# Reworking a Helical Minibinder on an Acetyltransferase Surface

The surface covered by this binder is a shallow patch on an N-acetyltransferase from Bacteroidota, an enzyme family that moves an acetyl group from acetyl-CoA onto an amine. One target helix forms one side of the patch; a strand and several loops form the rest. The binder is a 92-residue helical minibinder. The structures and the verdicts on binding were all computed, and no experiment stands behind either.

Target sequence: MLSISFSTFPTLHTPRLLLREITPDDAEAFFQLRTDERMLRYLARPAQKEISESVELIEKIRASFAQNEAVSWVICLRGQSKMIGDIAFWKMDKANHRTEIGYGLHPDYWRQGIMDEAMTAALEYCFKVLNFHSIEANTDPENEASGRLLEKHGFVQEAYFRENLYFEGRFLDSRIYSKINPYH

Starting binder sequence: SLTLEERLERFFDEVDEAVEEGASDDEILDLAIEAAEEAADDDDIDDEDVRQFLASLFTYLIFYGNDVTRSLWASASSPRELLALARRRRRR

The two are predicted to dock like this:
Amino acid sequence: MLSISFSTFPTLHTPRLLLREITPDDAEAFFQLRTDERMLRYLARPAQKEISESVELIEKIRASFAQNEAVSWVICLRGQSKMIGDIAFWKMDKANHRTEIGYGLHPDYWRQGIMDEAMTAALEYCFKVLNFHSIEANTDPENEASGRLLEKHGFVQEAYFRENLYFEGRFLDSRIYSKINPYH
Amino acid sequence: SLTLEERLERFFDEVDEAVEEGASDDEILDLAIEAAEEAADDDDIDDEDVRQFLASLFTYLIFYGNDVTRSLWASASSPRELLALARRRRRR
Repeated sequence: MLSISFSTFPTLHTPRLLLREITPDDAEAFFQLRTDERMLRYLARPAQKEISESVELIEKIRASFAQNEAVSWVICLRGQSKMIGDIAFWKMDKANHRTEIGYGLHPDYWRQGIMDEAMTAALEYCFKVLNFHSIEANTDPENEASGRLLEKHGFVQEAYFRENLYFEGRFLDSRIYSKINPYH
Repeated sequence: SLTLEERLERFFDEVDEAVEEGASDDEILDLAIEAAEEAADDDDIDDEDVRQFLASLFTYLIFYGNDVTRSLWASASSPRELLALARRRRRR
């Protein structure tokens, strides 16, 4: 069984980015991300209706980290405090040394290489420090940009599930990518 | 004593200045070795936190295209092994 034990939050830095722990002060920015229609287009989840839902989600995220079950970074531009996105490893399957990656970025910051830069740092941490053997990503097939980003980072499509998700009266497909630890 | 966050910020500033001044890949790697050794000598920092700190140091150098670090990284199975390889390289 893979041993995961966080003592301090694993803050990461890149030339343009700070990847840090979410705090209650992020509630407003997080709510804006979780209600933006451009962000929600390819996600099978409803928009949040009240900022209190973001406050509750922040508490759950912090609790999952405290229990060694997930790690989630807020993405900020270096030198700025505003949350502009997030990237996380969750659904940690410690018996199989496998986890799932999730991420999102405010649309005003798309097409600037920001998520590419964040994913580079997060994947290095996940493989070199946490020592996971594989990472899964679950995407909406219509989100071609997410698919291209994953492929750029060495993920390989391994499954396509037809109509496995029900959301607001529609049945949606899923495309599953995986990456094997290149250092194993 | 400095916190790990303060040590990281100092390191990033030192690397940024060194890059602007035209330091070699080996000179920049030496900054990482020094920062790693100072953190490892701090009794208030446990082994798990040192491992995370090393990952942050070396990942940052890769973003600056440090070819020496990238070459050592290919040979190492962990950030601690990377540090050990870097220290052996410095001695030659």

On the target, the helix contributes E117, T120, A121, E124, Y125, K128 and V129. The strand contributes L12, H13 and T14, and the loops add S7, T8, P10, T11, P15, R78 and Y183. The patch is therefore mixed: small and greasy in places, with a positive charge at R78, another at K128 and negative charges at E117 and E124. In the starting model, binder helices 1 and 3 lay over the strand, the loops and part of the target helix, while helix 4 and the loop after it reached the far end of that helix. Each variant below was built on the working design, meaning the best design up to that point, and was compared with it.

1. On this prediction, F12I+F63H made binding weaker, so the starting design remained the working design. Binder F12, on helix 1, had packed against target H13. Binder F63, on helix 3, had sat against T14, P15, E117, T120 and A121. The model could not place the variant reliably, so its new contacts are unknown. Histidine is more polar than phenylalanine and probably suited that largely nonpolar contact less well, but the two mutations were not separated.

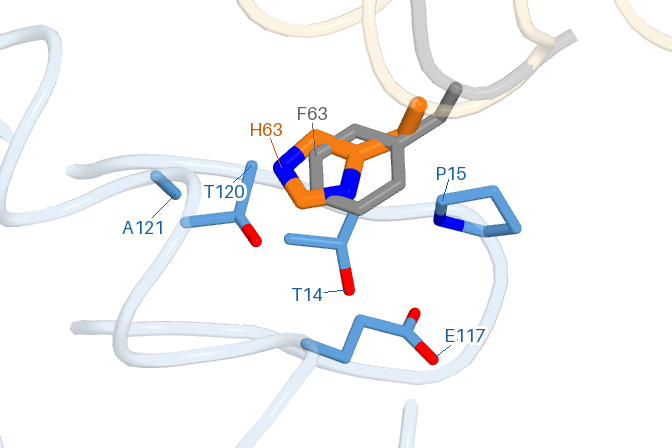
Close-up of F63H, with the old side chain in gray, the new one in orange and target residues T14, P15, E117, T120 and A121 in blue. Dashes in these pictures mark polar contacts in a single prediction; the description keeps to bonds found in a majority of the models.

2. Put simply, Y60I was predicted to make the binder hold the target less tightly, and it was not kept. Y60, on binder helix 3, had packed on target H13, T14 and P15 while hydrogen-bonding to R78. No trustworthy placement emerged for I60. Isoleucine is greasy enough to pack but has no polar group in its side chain, so losing the hydrogen bond to R78 is a likely part of the cost.

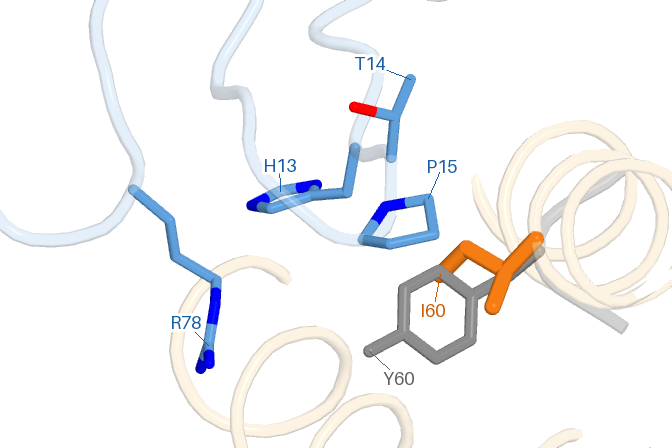
Close-up of Y60I, with target residues H13, T14, P15 and R78.

3. With E5S+E48D engineered into the binder, the target was expected to find it a looser partner, and the working design stayed as it was. E5, on helix 1, had only brushed target T11 and H13; E48, on helix 3, had only grazed S5 and S7. The variant's own pose was too uncertain to read. Such slight starting contacts do not explain the result, and the pair leaves open which mutation mattered.

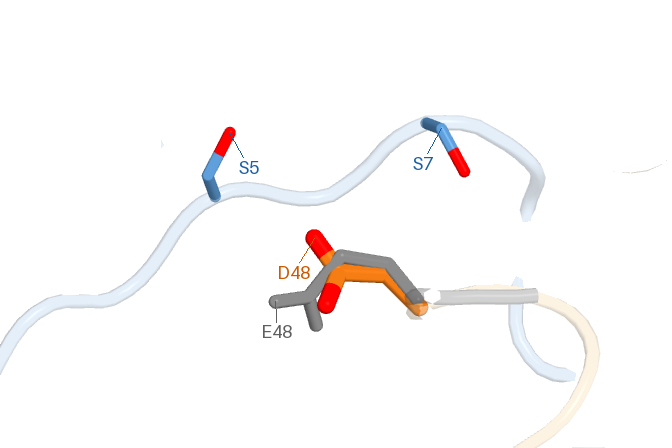
Close-up of E48D, with the variant laid onto the earlier design's pose, near target residues S5 and S7.

4. The call for S78Q was that predicted binding went down, so serine was retained. S78 sits in the binder loop that follows helix 4, where it made only slight contact with target K128. Glutamine is longer and still uncharged, but the model gave no dependable position for it. The contacts do not account for the loss.

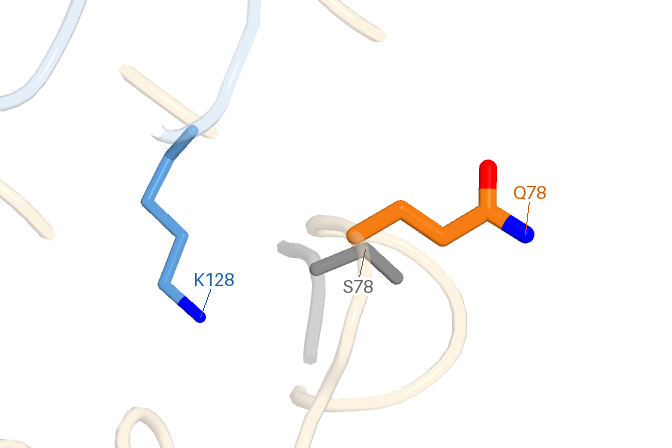
Close-up of S78Q, with target residue K128.

5. Following L8R+F63M, the modelled complex showed impaired binding, and neither mutation was carried forward. L8, on helix 1, had made only light contact with target H13, whereas F63 still covered T14, P15, E117, T120 and A121. Where the new side chains settled could not be determined with confidence. Methionine is nonpolar, so loss of greasy character at position 63 is not an obvious explanation, and the arginine may have contributed as much.

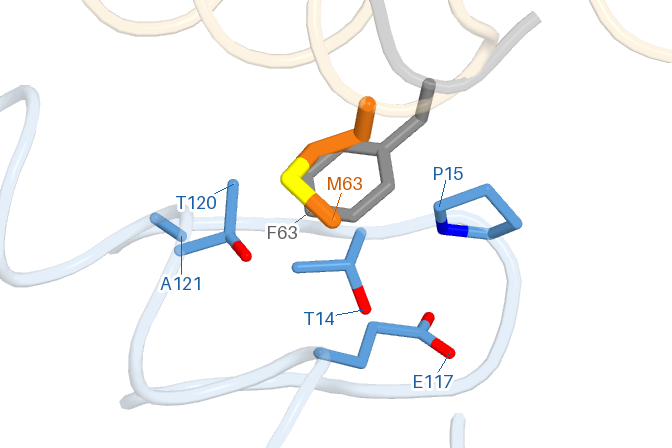
Close-up of F63M, with target residues T14, P15, E117, T120 and A121.

6. For variant L8K+F58Y, predicted affinity increased relative to the running best, and both mutations entered the working design. K8 replaced a light touch on target H13 with a hydrogen bond to the backbone of T11. Y58, on helix 3, had no steady target contact, just like the phenylalanine before it. Elsewhere, binder I62 now packed on T120. The new lysine bond may have helped, but the pair was never split, so F58Y cannot be ruled out as a contributor.

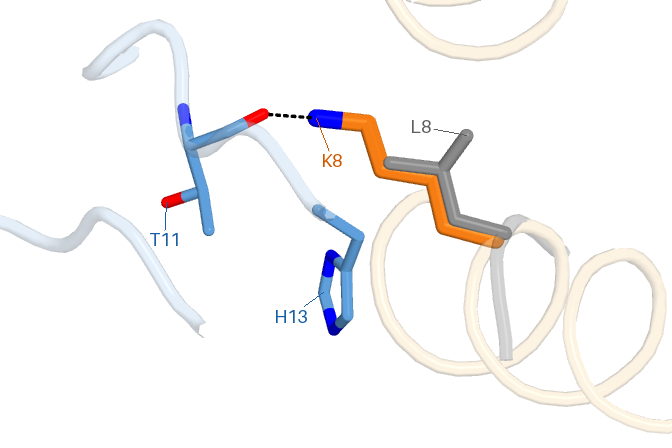
Close-up of L8K, with target residues T11 and H13.

7. On this prediction, E48D made binding weaker, and glutamate stayed in the working design. This was the same mutation tried earlier beside E5S, now alone and with K8 and Y58 present. E48 had lightly touched target S5 and S7; D48 touched only S7. Aspartate keeps the negative charge but is shorter, which may explain the reduced reach. Both contacts were slight, so the explanation is a modest one.

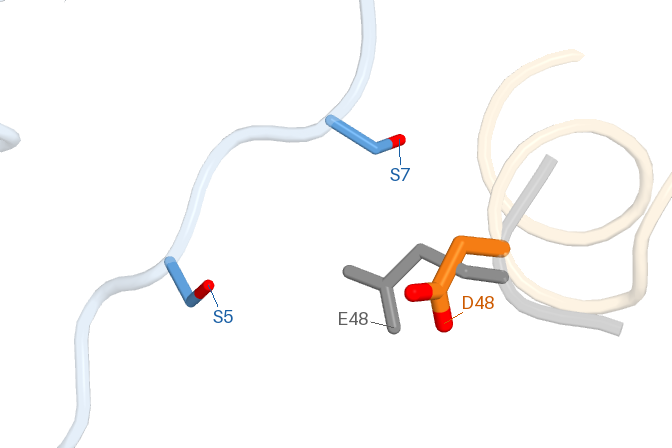
Close-up of E48D, with target residues S5 and S7.

8. Put simply, D13N+Q52K was predicted to make the binder hold the target less tightly, so both original residues were kept. D13, on helix 1, had formed a salt bridge with target R78; N13 merely grazed it. On helix 3, Q52 had packed on P10, while K52 hydrogen-bonded to S7 instead. Asparagine carries no charge and cannot form a salt bridge, which plausibly outweighed the new bond. The effect of Q52K by itself remains unknown.

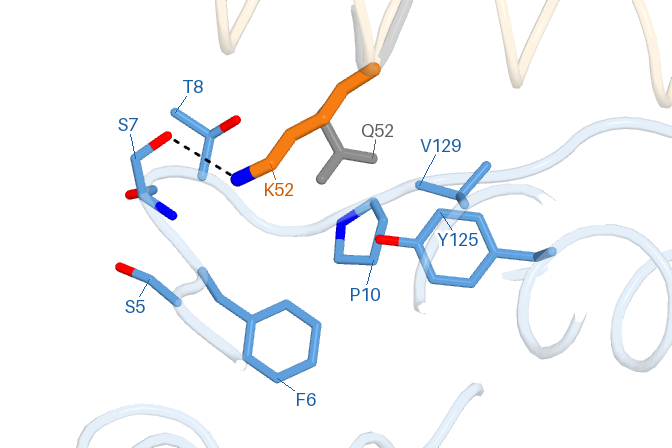
Close-up of Q52K, with target residues S5, F6, S7, T8, P10, Y125 and V129.

9. With W73Y engineered into the binder, the target was expected to find it a looser partner, and tryptophan was retained. W73, on helix 4, had hydrogen-bonded to target E124 and packed on K128 and Y183, while its backbone held a further hydrogen bond to K128. Y73 kept the backbone bond and the packing on K128 but lost the contacts with E124 and Y183. Tyrosine is aromatic too, but smaller, so reduced coverage is a reasonable inference.

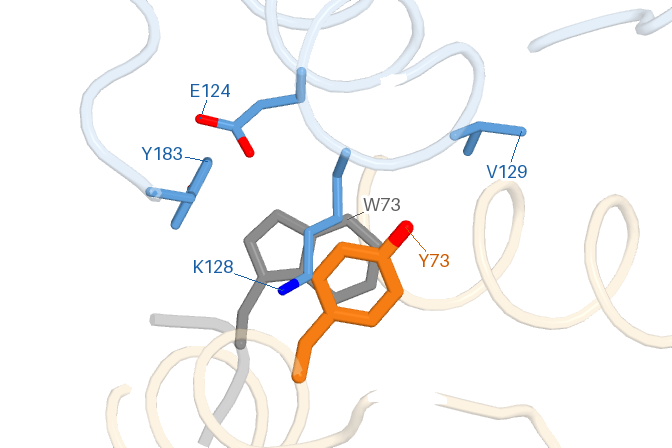
Close-up of W73Y, with target residues E124, K128, V129 and Y183.

10. The call for F63V was that predicted binding went up, and valine joined the working design. V63 packed on the same five target residues as F63: T14, P15, E117, T120 and A121. Q52 gained hydrogen bonds to T8, including one to its backbone, while K8 lost its bond to the T11 backbone and I62 its packing on T120. A compact, greasy side chain seems to have been enough here, unlike polar histidine or the longer methionine, although those two were tested only in pairs.

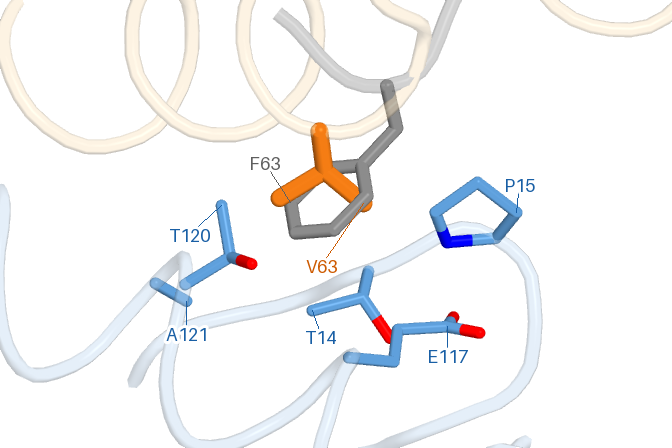
Close-up of F63V, with target residues T14, P15, E117, T120 and A121.

11. Following E48P+Y60D, the modelled complex showed severely impaired binding, and the working design was left unchanged. P48 lost the slight contact with target S7. D60 packed on H13 and hydrogen-bonded to its backbone, but gave up T14, P15 and the hydrogen bond to R78. V63 also lost P15 and E117. New contacts from F12 to R78, D49 to S7 and A55 to V129 did not make up the difference. Aspartate lacks tyrosine's broad ring, a likely handicap, but proline can also disturb a helix, and the two effects cannot be separated.

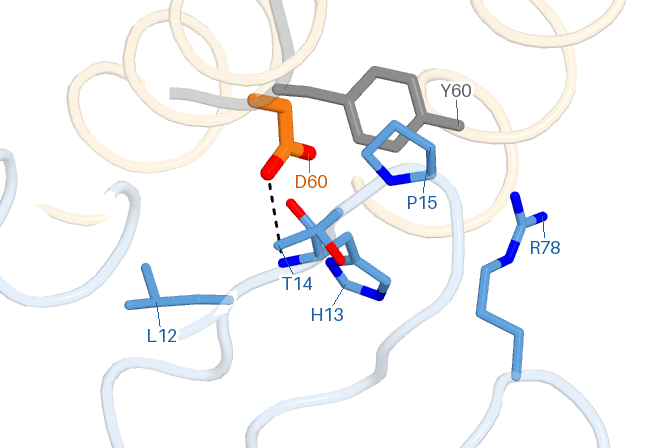
Close-up of Y60D, with target residues L12, H13, T14, P15 and R78.

12. For variant D16Y, predicted affinity decreased sharply relative to the running best, and aspartate was kept. D16, on helix 1, had formed a salt bridge with target R78, alongside the one from D13. The model did not settle on a credible arrangement for Y16. Tyrosine is normally uncharged and cannot replace that salt bridge, which probably accounts for at least part of the large loss.

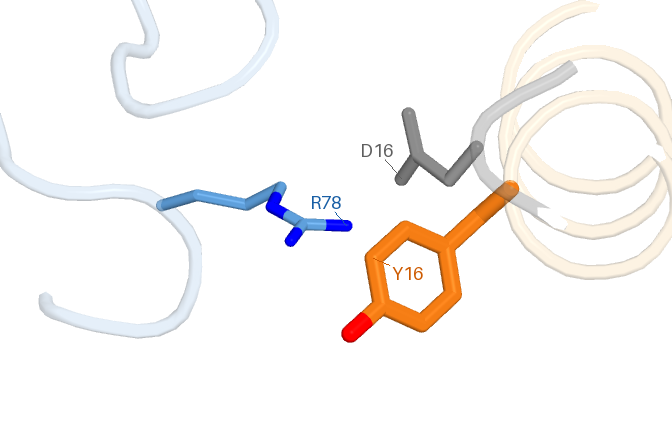
Close-up of D16Y, with target residue R78.

13. On this prediction, F12A+T59I made binding much stronger, and both mutations entered the working design. A12 gave up the packing on target H13 and only skimmed R78. I59, on helix 3, extended its packing from A121 alone to A121, E124 and Y125. K8 regained its bond to the T11 backbone and packed on H13, and W73 added packing on E124. Isoleucine's larger nonpolar side chain fits the wider contact at position 59, but the gain belongs to the pair.

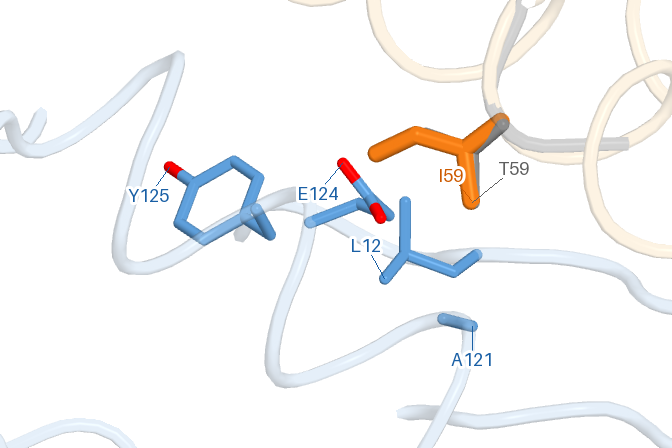
Close-up of T59I, with target residues L12, A121, E124 and Y125.

14. Put simply, E48D+Q52N was predicted to leave the binder holding the target about as tightly as before, and it was not adopted. D48 lightly touched target S5 and S7, where E48 had reached only S7. N52 exchanged slight contacts with S7, P10 and Y125 for a hydrogen bond to Y125. Meanwhile, binder R70 lost its salt bridge with E124. The new bond and the lost salt bridge may roughly have offset each other.

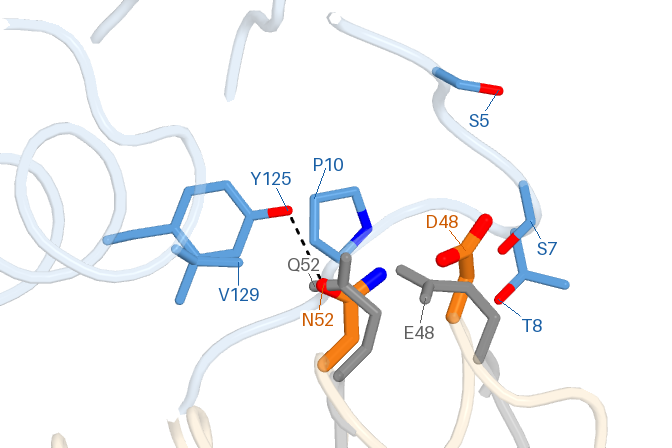
Close-up of Q52N and E48D, with target residues S5, S7, T8, P10, Y125 and V129.

15. With A76Y engineered into the binder, the target was expected to find it a looser partner, so alanine stayed. A76 lies in the loop after helix 4, and its backbone hydrogen-bonded to target K128. Y76 preserved that bond, since it does not depend on the side chain. Binder D49, however, lost its hydrogen bond to T8. The bulky ring may have disturbed the fit, but the contacts do not show how.

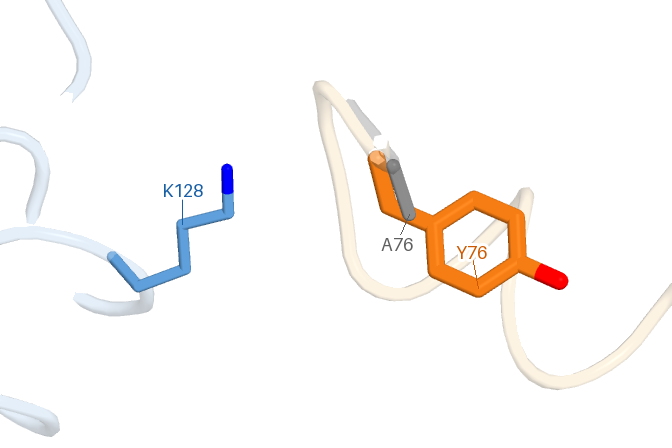
Close-up of A76Y, with target residue K128.

16. The call for Q52N alone was that predicted binding stayed about flat, and glutamine remained in the working design. N52 hydrogen-bonded to target Y125 and packed on it, replacing the lighter contacts with S7, P10 and Y125. E48 also packed on S7. Asparagine is shorter than glutamine but equally uncharged and polar, which may be why the exchange was tolerated. The added contacts brought no clear predicted benefit.

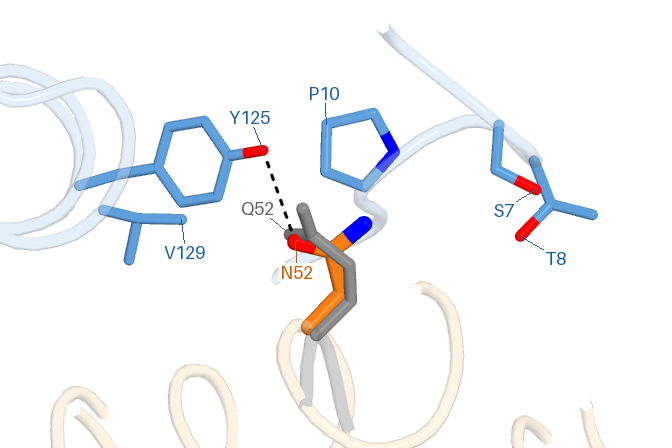
Close-up of Q52N, with target residues S7, T8, P10, Y125 and V129.

17. Following E48D+I62V, the modelled complex showed essentially unchanged binding, and neither mutation was kept. D48 lost E48's slight contact with target S7. V62, on helix 3, packed on E124, which I62 had barely met. Against that, R70 lost its salt bridge with E124, and W73 its packing on Y183. These gains and losses may have balanced, though the pair hides any opposing effects of the two mutations.

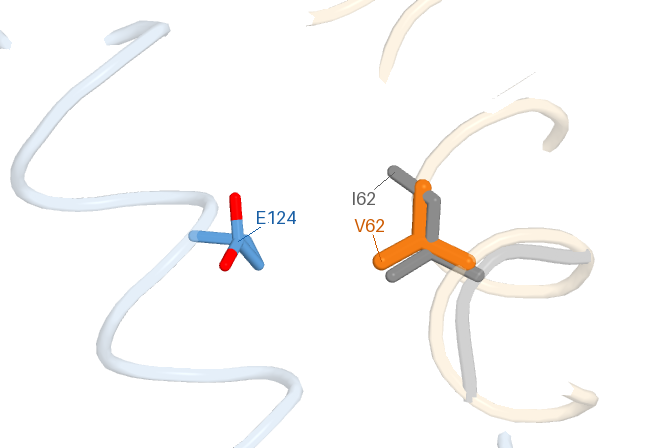
Close-up of I62V, with target residue E124.

The best design overall was therefore the one formed at F12A+T59I. It carries L8K, F58Y, F63V, F12A and T59I, and its predicted binding was far better than that of the starting design.

Final binder sequence: SLTLEERKERFADEVDEAVEEGASDDEILDLAIEAAEEAADDDDIDDEDVRQFLASLYIYLIVYGNDVTRSLWASASSPRELLALARRRRRR

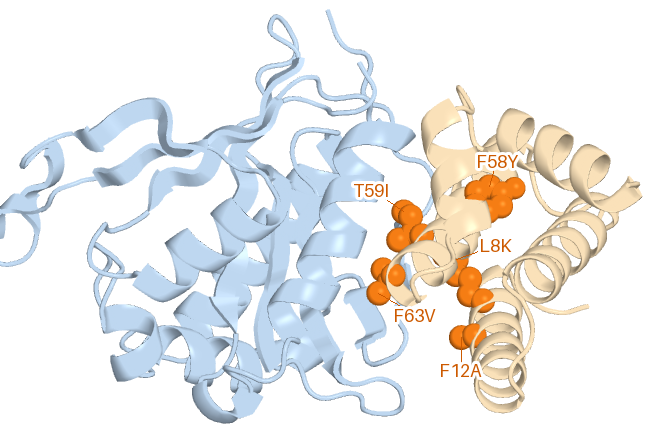
The whole final complex, with the target in pale blue, the binder in pale orange and the side chains that differ from the start shown as orange spheres.

What does this target want from a binder? The predictions favor negative charge opposite target R78. Aspartates at binder positions 13 and 16 supply it: losing the one at 16 was very costly, and losing the one at 13 was unfavorable alongside Q52K. Position 60 favors tyrosine, which joins packing on H13, T14 and P15 to a hydrogen bond with R78. Isoleucine did worse there, and aspartate did far worse in company with a proline.

Over the target helix, the predictions favor compact, nonpolar side chains. Valine at 63 is the clearest case because it was tested alone. Isoleucine at 59 covers A121, E124 and Y125, though its credit is shared with F12A. At the helix's far end, tryptophan at 73 is favored over tyrosine for its reach to E124 and Y183. Lysine at 8 can bond to the T11 backbone, but it arrived with F58Y, and arginine there fared worse beside F63M, so positive charge alone is not a dependable rule.

Other positions call for restraint. Position 52 accepted asparagine without clear gain or loss. Shortening E48 to aspartate was unfavorable alone in an earlier design, yet later pairs containing it came out level, so its effect seems to depend on context. In the loop near K128, the predictions favor keeping A76 and S78 over the larger tyrosine and glutamine. Above all, they advise against giving up the acids facing R78 or the tyrosine at 60, and against judging a mutation by one new contact while ignoring what is lost elsewhere.